The target was a GNAT-family acetyltransferase from Enterobacterales.

Target sequence: MSLLTYTLLAKNHNKKDFNCGVPELNTYLQKYAGQDSRERFTKCYVAVDENNTVAGFYTLSSSAIDISGLPETMTKKLPRYPSVPAALLGRLAVDSEFAGKGIGGSLLVDAILNVSRSTTGIWALHVDAKDQAAKNFYLKYGFVAFQRKPNSLYLPITNTLLKELASFELA

Starting nanobody, numbered sequentially along the chain: QVQLQESGGGLVQPGGSLRLSCAASGSLDNLPIAGWYRQAPGKQRELVAAIFDEVKTNYADSVKGRFTISRDNAKNTVYLQMNSLKPEDTAVYYCTASDLARGLRYWGQGTQVTVSS

Predicted complex (target, then binder):
Amino acid sequence: MSLLTYTLLAKNHNKKDFNCGVPELNTYLQKYAGQDSRERFTKCYVAVDENNTVAGFYTLSSSAIDISGLPETMTKKLPRYPSVPAALLGRLAVDSEFAGKGIGGSLLVDAILNVSRSTTGIWALHVDAKDQAAKNFYLKYGFVAFQRKPNSLYLPITNTLLKELASFELA
Amino acid sequence: QVQLQESGGGLVQPGGSLRLSCAASGSLDNLPIAGWYRQAPGKQRELVAAIFDEVKTNYADSVKGRFTISRDNAKNTVYLQMNSLKPEDTAVYYCTASDLARGLRYWGQGTQVTVSS
């Protein structure tokens, strides 16, 4: 069993050998995530083991959802603005040596909690799935596809979702 | 719809161990949260342990270091390994699973754990 800590990327985290099988994501964590965070383009969160080895990471940035991409059943209950505030889950990756252990889902829960604790209003978390496997992963956790972009998905940060996480003390 | 059935409860002496199992009648793949609650006579039901997927866990302070939750989605089963048992651990233990986003939660019928000399 691997005990992982979920936290902001820091200088003492061992990321040199991180390999998720996608070179662009490996390079991002290793070379650009720190700079982007210092410049407030993103925030990078990591799952680290007891040796500070990065098992996985995700990034969050501010975004907005155009309400025209939402179903009418949803938009009837929203303010009549052209868009609503959101957070983009721009990246989510797990090291191949840690694959198959549910770390991707745990990173996603961490992202939901971080978004729910934002000092600004954030109605939903959204993501772009690269393929059907990624799409199925997000659908499993209750994400919903946009009407006109079926590989883009969103998850409203509702009281029901947060209450469920709190009742299990997974915060 | 999923039905949960606990097993592995029983009578044990203080310092002993038990392993509880919770078998699901359907797939746990779409129920990312699983957990164990317990209720002693005259007390409120309390969370003992929770697991999100197969890695992210939480434990009540009273059981940290003694209990371990795990799940095996291929077998549709959730486990609670209970070590160094104390009389205070005597309770009915309930398995639960949740789909998270919609708040749909399923419960087992419970299994009795009794720790006494």

Every structure and effect described here came from computational prediction, and none was confirmed by experiment.

The first round tested G103->R in CDR3, where the glycine only grazed the target's T160 and E164. The variant was predicted to bind more strongly, and it became the template. The arginine lay against the target's G142 and hydrogen-bonded to its backbone, likely reaching a partner that glycine could not.

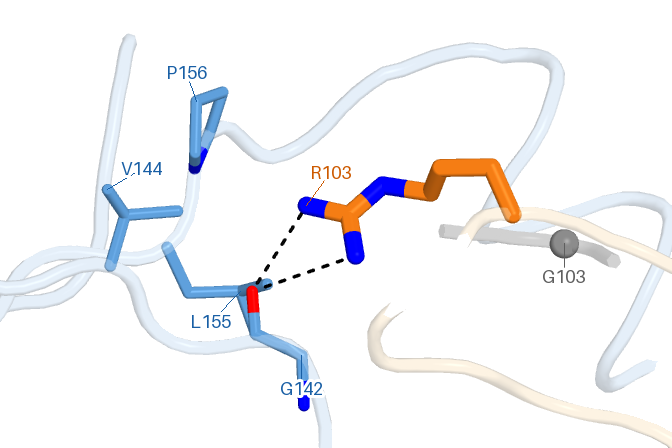
G103->R near target G142, V144, L155 and P156, with the old side chain gray, the new one orange and target residues blue. Here and below, any dashes link polar atoms that lie close in one sampled model; the description keeps to bonds found in a majority of the models.

R105->Q changed a CDR3 arginine that formed a salt bridge with the target's E164, hydrogen-bonded to S167 and rested against F168. Its predicted effect was to lower affinity sharply, so the arginine stayed. Glutamine kept the S167 and F168 contacts but lost E164, suggesting that the charge pair mattered.

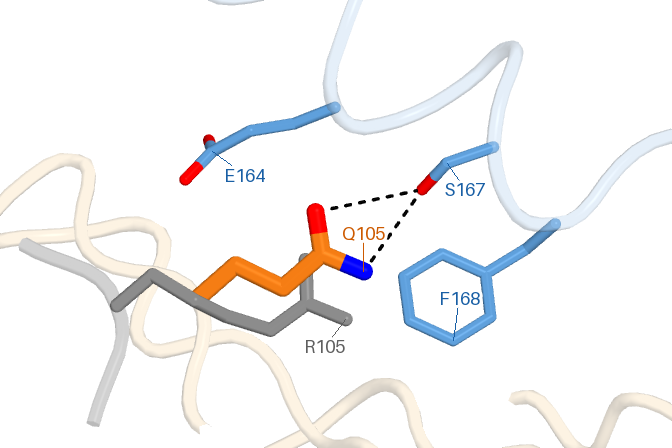
R105->Q with target E164, S167 and F168.

P32->N replaced a CDR1 proline lying against the target's K140 and Y141. As modelled, this made the binder neither tighter nor looser, and it was not adopted. Asparagine held on to Y141 and hydrogen-bonded to the K140 backbone, perhaps only offsetting the lost proline packing.

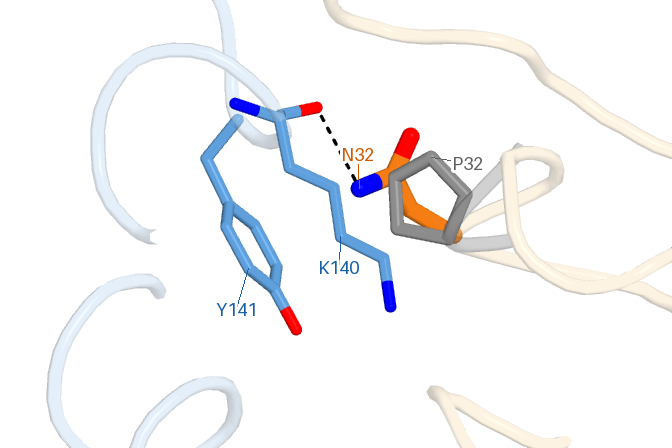
P32->N with target K140 and Y141.

A34->V enlarged a CDR1 residue that just brushed the target's F168. Binding was expected to increase, and the valine joined the template. It too hardly met F168, so the contacts did not explain the gain.

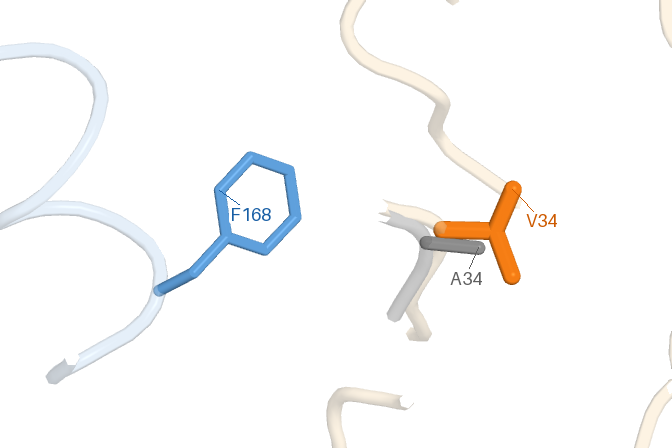
A34->V with target F168.

Next came P32->N/D53->G/S98->L. The proline still lay against the target's K140 and Y141, D53 in CDR2 made a salt bridge to K140 and a hydrogen bond to Y141, and S98 in CDR3 hydrogen-bonded to E164 beside F168. The combination was predicted to strengthen binding, and all three were carried forward.

N32 again bonded to the K140 backbone, and L98 packed against E164 and F168. G53 sat lightly against the target helix bearing S106 and V109, while its neighbor F52 gained a backbone hydrogen bond to S106. Removing the aspartate may have let CDR2 settle onto that helix, though no single mutation could be credited.

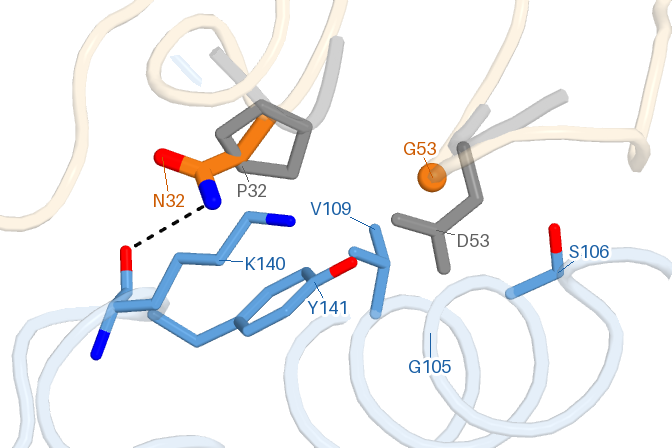
D53->G and P32->N with target G105, S106, V109, K140 and Y141.

In G35->V/F52->D/L100->W, the CDR1 glycine had skimmed the target's F168, and L100 in CDR3 had leaned on Y141. F52 had covered V109, L113 and F168 while bonding to S106. The variant was predicted to bind far less strongly and was dropped. The prediction gave no reliable binding arrangement to inspect, but a carboxylate facing that hydrophobic patch was a plausible liability.

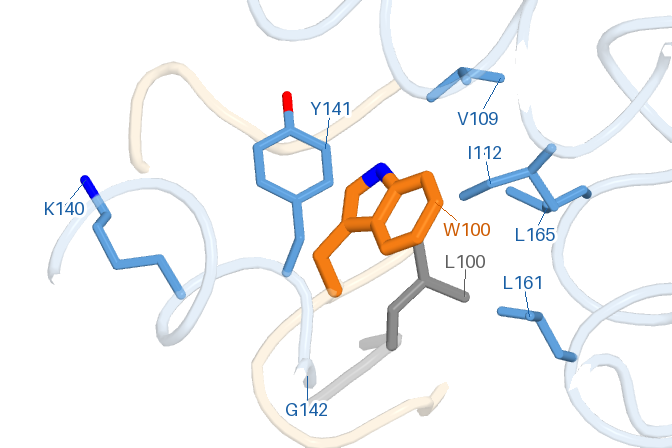
L100->W with target V109, I112, Y141, L161 and L165.

K56->Y altered a CDR2 lysine that lay against the target's Y6 and D110 and hydrogen-bonded to S106 through its backbone. The computed effect was lower affinity, so the lysine remained. Tyrosine made the same contacts, which left the loss unexplained, although a positive charge may be better company for the acidic D110.

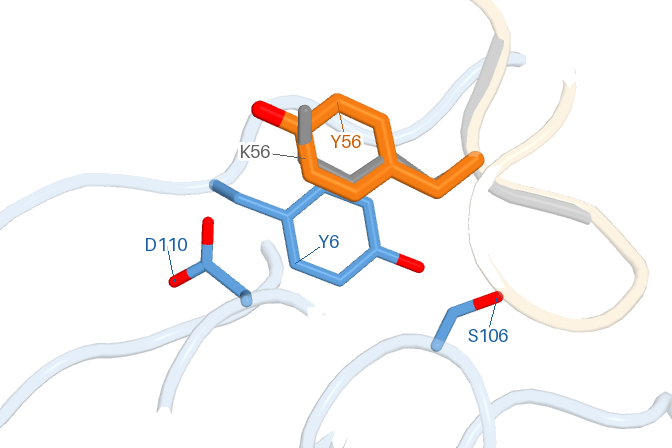
K56->Y with target Y6, S106 and D110.

G35->S/K56->E/R103->F changed that lysine again, along with the glycine near the target's F168 and the arginine bonded to G142. It was predicted to make a much looser binder, and the template stood. The nanobody shifted: S35 grazed the target's E164, E56 met S106 and V109, and F103 lay against M74 and T158. Framework Y37 also lost its bond to the target's S167 backbone. An acid placed near D110 and the loss of the G142 bond could both have contributed.

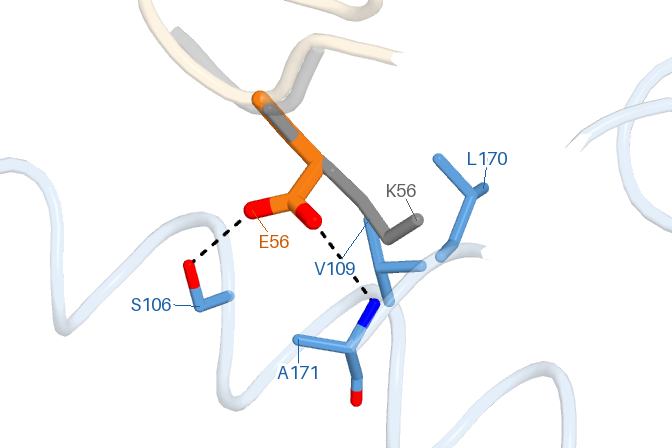
K56->E with target S106, V109, L170 and A171.

N32->F/F52->L/V55->L replaced the asparagine bonded to the target's K140, the phenylalanine on the hydrophobic patch, and a CDR2 valine that touched M1 and I103 and bonded to S106. Binding was expected to fall steeply, and none of these was kept. F32 touched the target's V109 and Y141 but lacked the K140 bond, L52 reached only V109, and L55 moved to K101. Added hydrophobicity elsewhere apparently could not replace the ring's coverage and the lost hydrogen bonds.

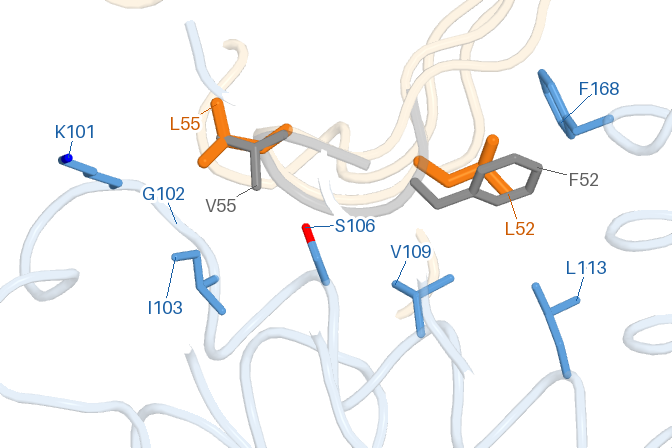
V55->L and F52->L with target K101, I103, S106, V109, L113 and F168.

N58->Q lengthened a CDR2 side chain resting on the target's L170. It was predicted to leave binding about unchanged, and the template kept asparagine. Glutamine made only glancing contact with F168 and L170, while the binder's K56 gained a salt bridge to D110, so small changes may have cancelled.

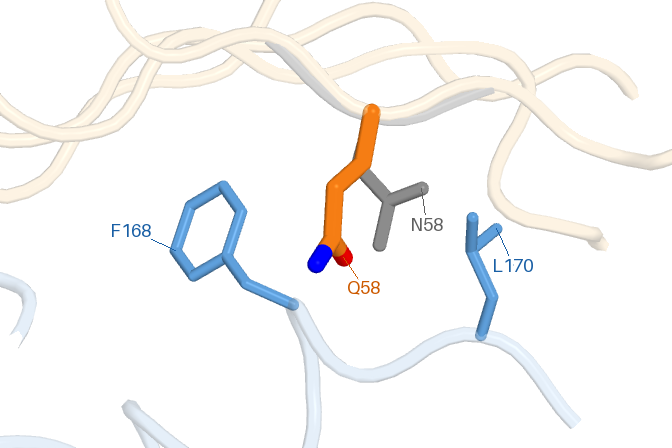
N58->Q with target F168 and L170.

D29->S/F52->Y/R102->K involved a CDR1 aspartate whose backbone bonded to the target's K140, the phenylalanine over V109, L113 and F168, and a CDR3 arginine with no stable target partner. This variant was expected to bind more strongly and became the template. S29 preserved the backbone bond, and K102 also stayed free of the target. Y52 kept the phenylalanine's contacts and added a hydrogen bond to the F168 backbone, while K56 formed a salt bridge with the target's D110. The tyrosine hydroxyl was an attractive explanation, but it was not tested alone.

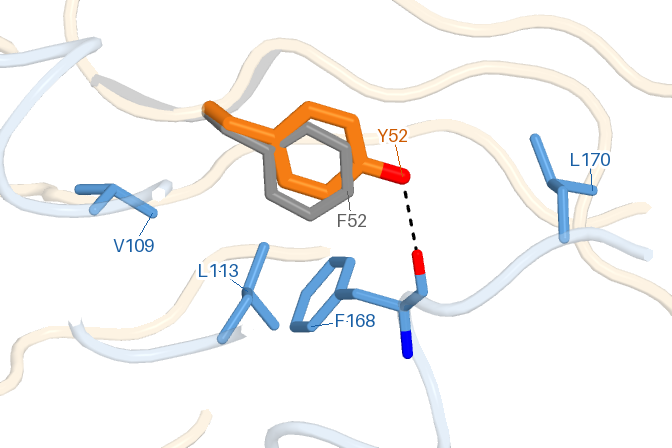
F52->Y with target V109, L113, F168 and L170.

Y52->R/V55->I/K56->E changed that tyrosine, the valine against the target's I103, and the lysine paired with D110. Predicted affinity dropped greatly, and the set was discarded. R52 bonded to the target's S106 and paired with E169 but left the hydrophobic patch. I55 moved to K101, and E56 merely touched S106. The new salt bridge seemed a poor trade for the aromatic packing, the D110 pair and the CDR2 backbone bonds to S106.

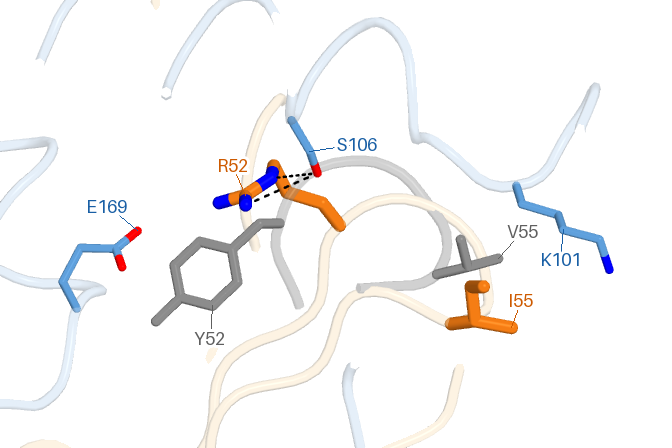
Y52->R and V55->I with target K101, S106 and E169.

V55->S/K56->Y/T57->Y covered the same valine and lysine, plus a CDR2 threonine that only brushed the target's L3. As modelled, it made a looser binder, leaving the template unchanged. S55 hydrogen-bonded to the target's Y6 and S106, Y56 lay against Y6 and D110, and Y57 reached L3. The I103 packing and the D110 salt bridge were gone, however, and the result agreed with the earlier test of K56->Y alone.

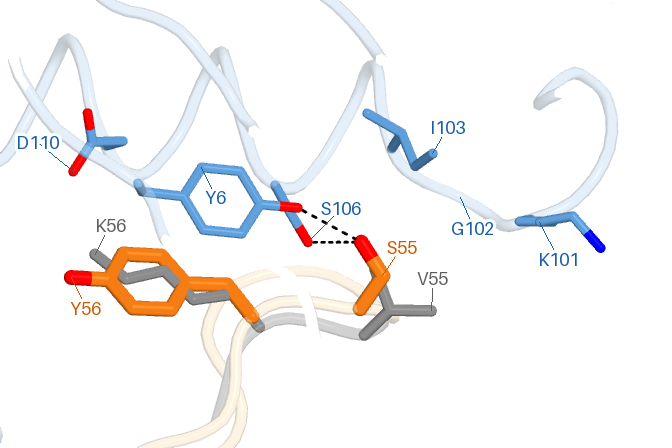
V55->S and K56->Y with target Y6, I103, S106 and D110.

A50->G/G53->Y/N58->W also lay within CDR2, where the alanine grazed the target's F168, the glycine skirted the S106 helix and Y141, and the asparagine touched L170. Binding was expected to decrease greatly, so none was retained. G50 had no lasting contact, W58 met the target's E169, and Y53 spread across G102, G105, S106, V109 and Y141. Meanwhile the binder's N32 lost its K140 bond and I33 lost V109, so the extra bulk may have displaced CDR1.

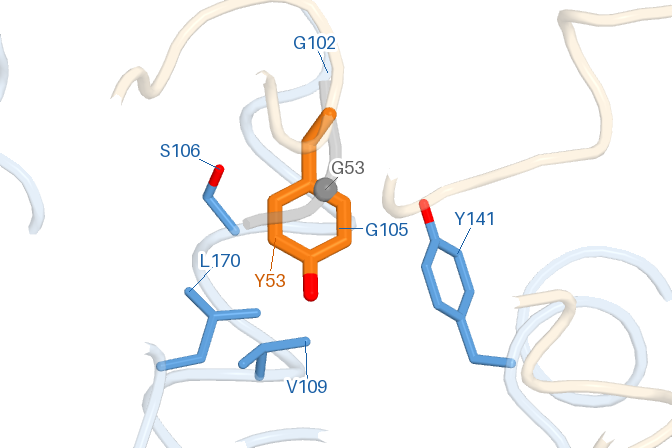
G53->Y with target G102, G105, S106, V109 and Y141.

N32->D/Y52->E/L98->M replaced the asparagine bonded to the target's K140, the tyrosine on the hydrophobic patch, and the leucine against E164 and F168. These mutations were predicted to weaken binding severely and were not kept. No trustworthy model of the complex emerged, as in the earlier round with an acid at position 52, though both rounds included other mutations.

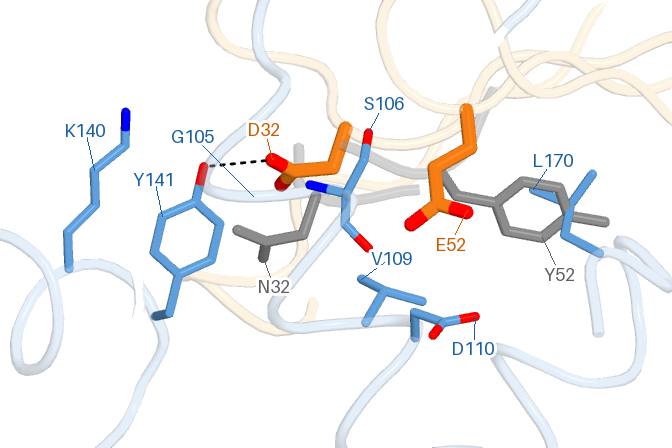
Y52->E and N32->D with target S106, V109, D110, K140 and Y141.

The best design overall carried D29->S/P32->N/A34->V/F52->Y/D53->G/S98->L/R102->K/G103->R. It had a confidently modelled interface and was predicted to bind far more strongly than the starting nanobody.

Final sequence: QVQLQESGGGLVQPGGSLRLSCAASGSLSNLNIVGWYRQAPGKQRELVAAIYGEVKTNYADSVKGRFTISRDNAKNTVYLQMNSLKPEDTAVYYCTALDLAKRLRYWGQGTQVTVSS

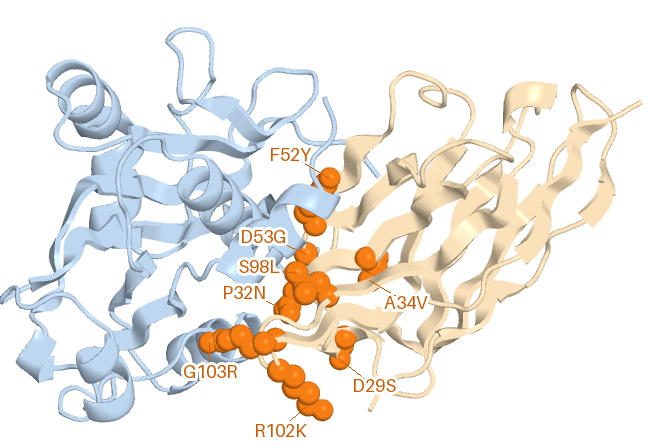
The final complex, with the target pale blue, the binder pale orange and the side chains that differ from the start as orange spheres.

The predictions favored a binder that covered the target's V109, L113 and F168 with an aromatic residue at position 52. Tyrosine could also bond to the F168 backbone, and I33, L47, T96 and L98 on the binder surrounded the F168 ring. Positive side chains were preferred at 105 and 56, opposite the target's E164 and D110, and arginine at 103 reached the G142 backbone. Valine was favored over alanine at 34, for no visible reason.

The best model also set the CDR2 backbone against the target's S106, with glycine at 53 and valine at 55. The binder's S29 and N32 bonded to the target's K140, and Y37 to S167.

The clearest things to avoid were glutamine at 105 and tyrosine at 56, each of which removed a positive charge and lowered predicted binding on its own. Non-aromatic residues at 52, an acid at 56, larger side chains at 55 and a bulky ring at 53 also accompanied large predicted losses, but only in combination with other mutations.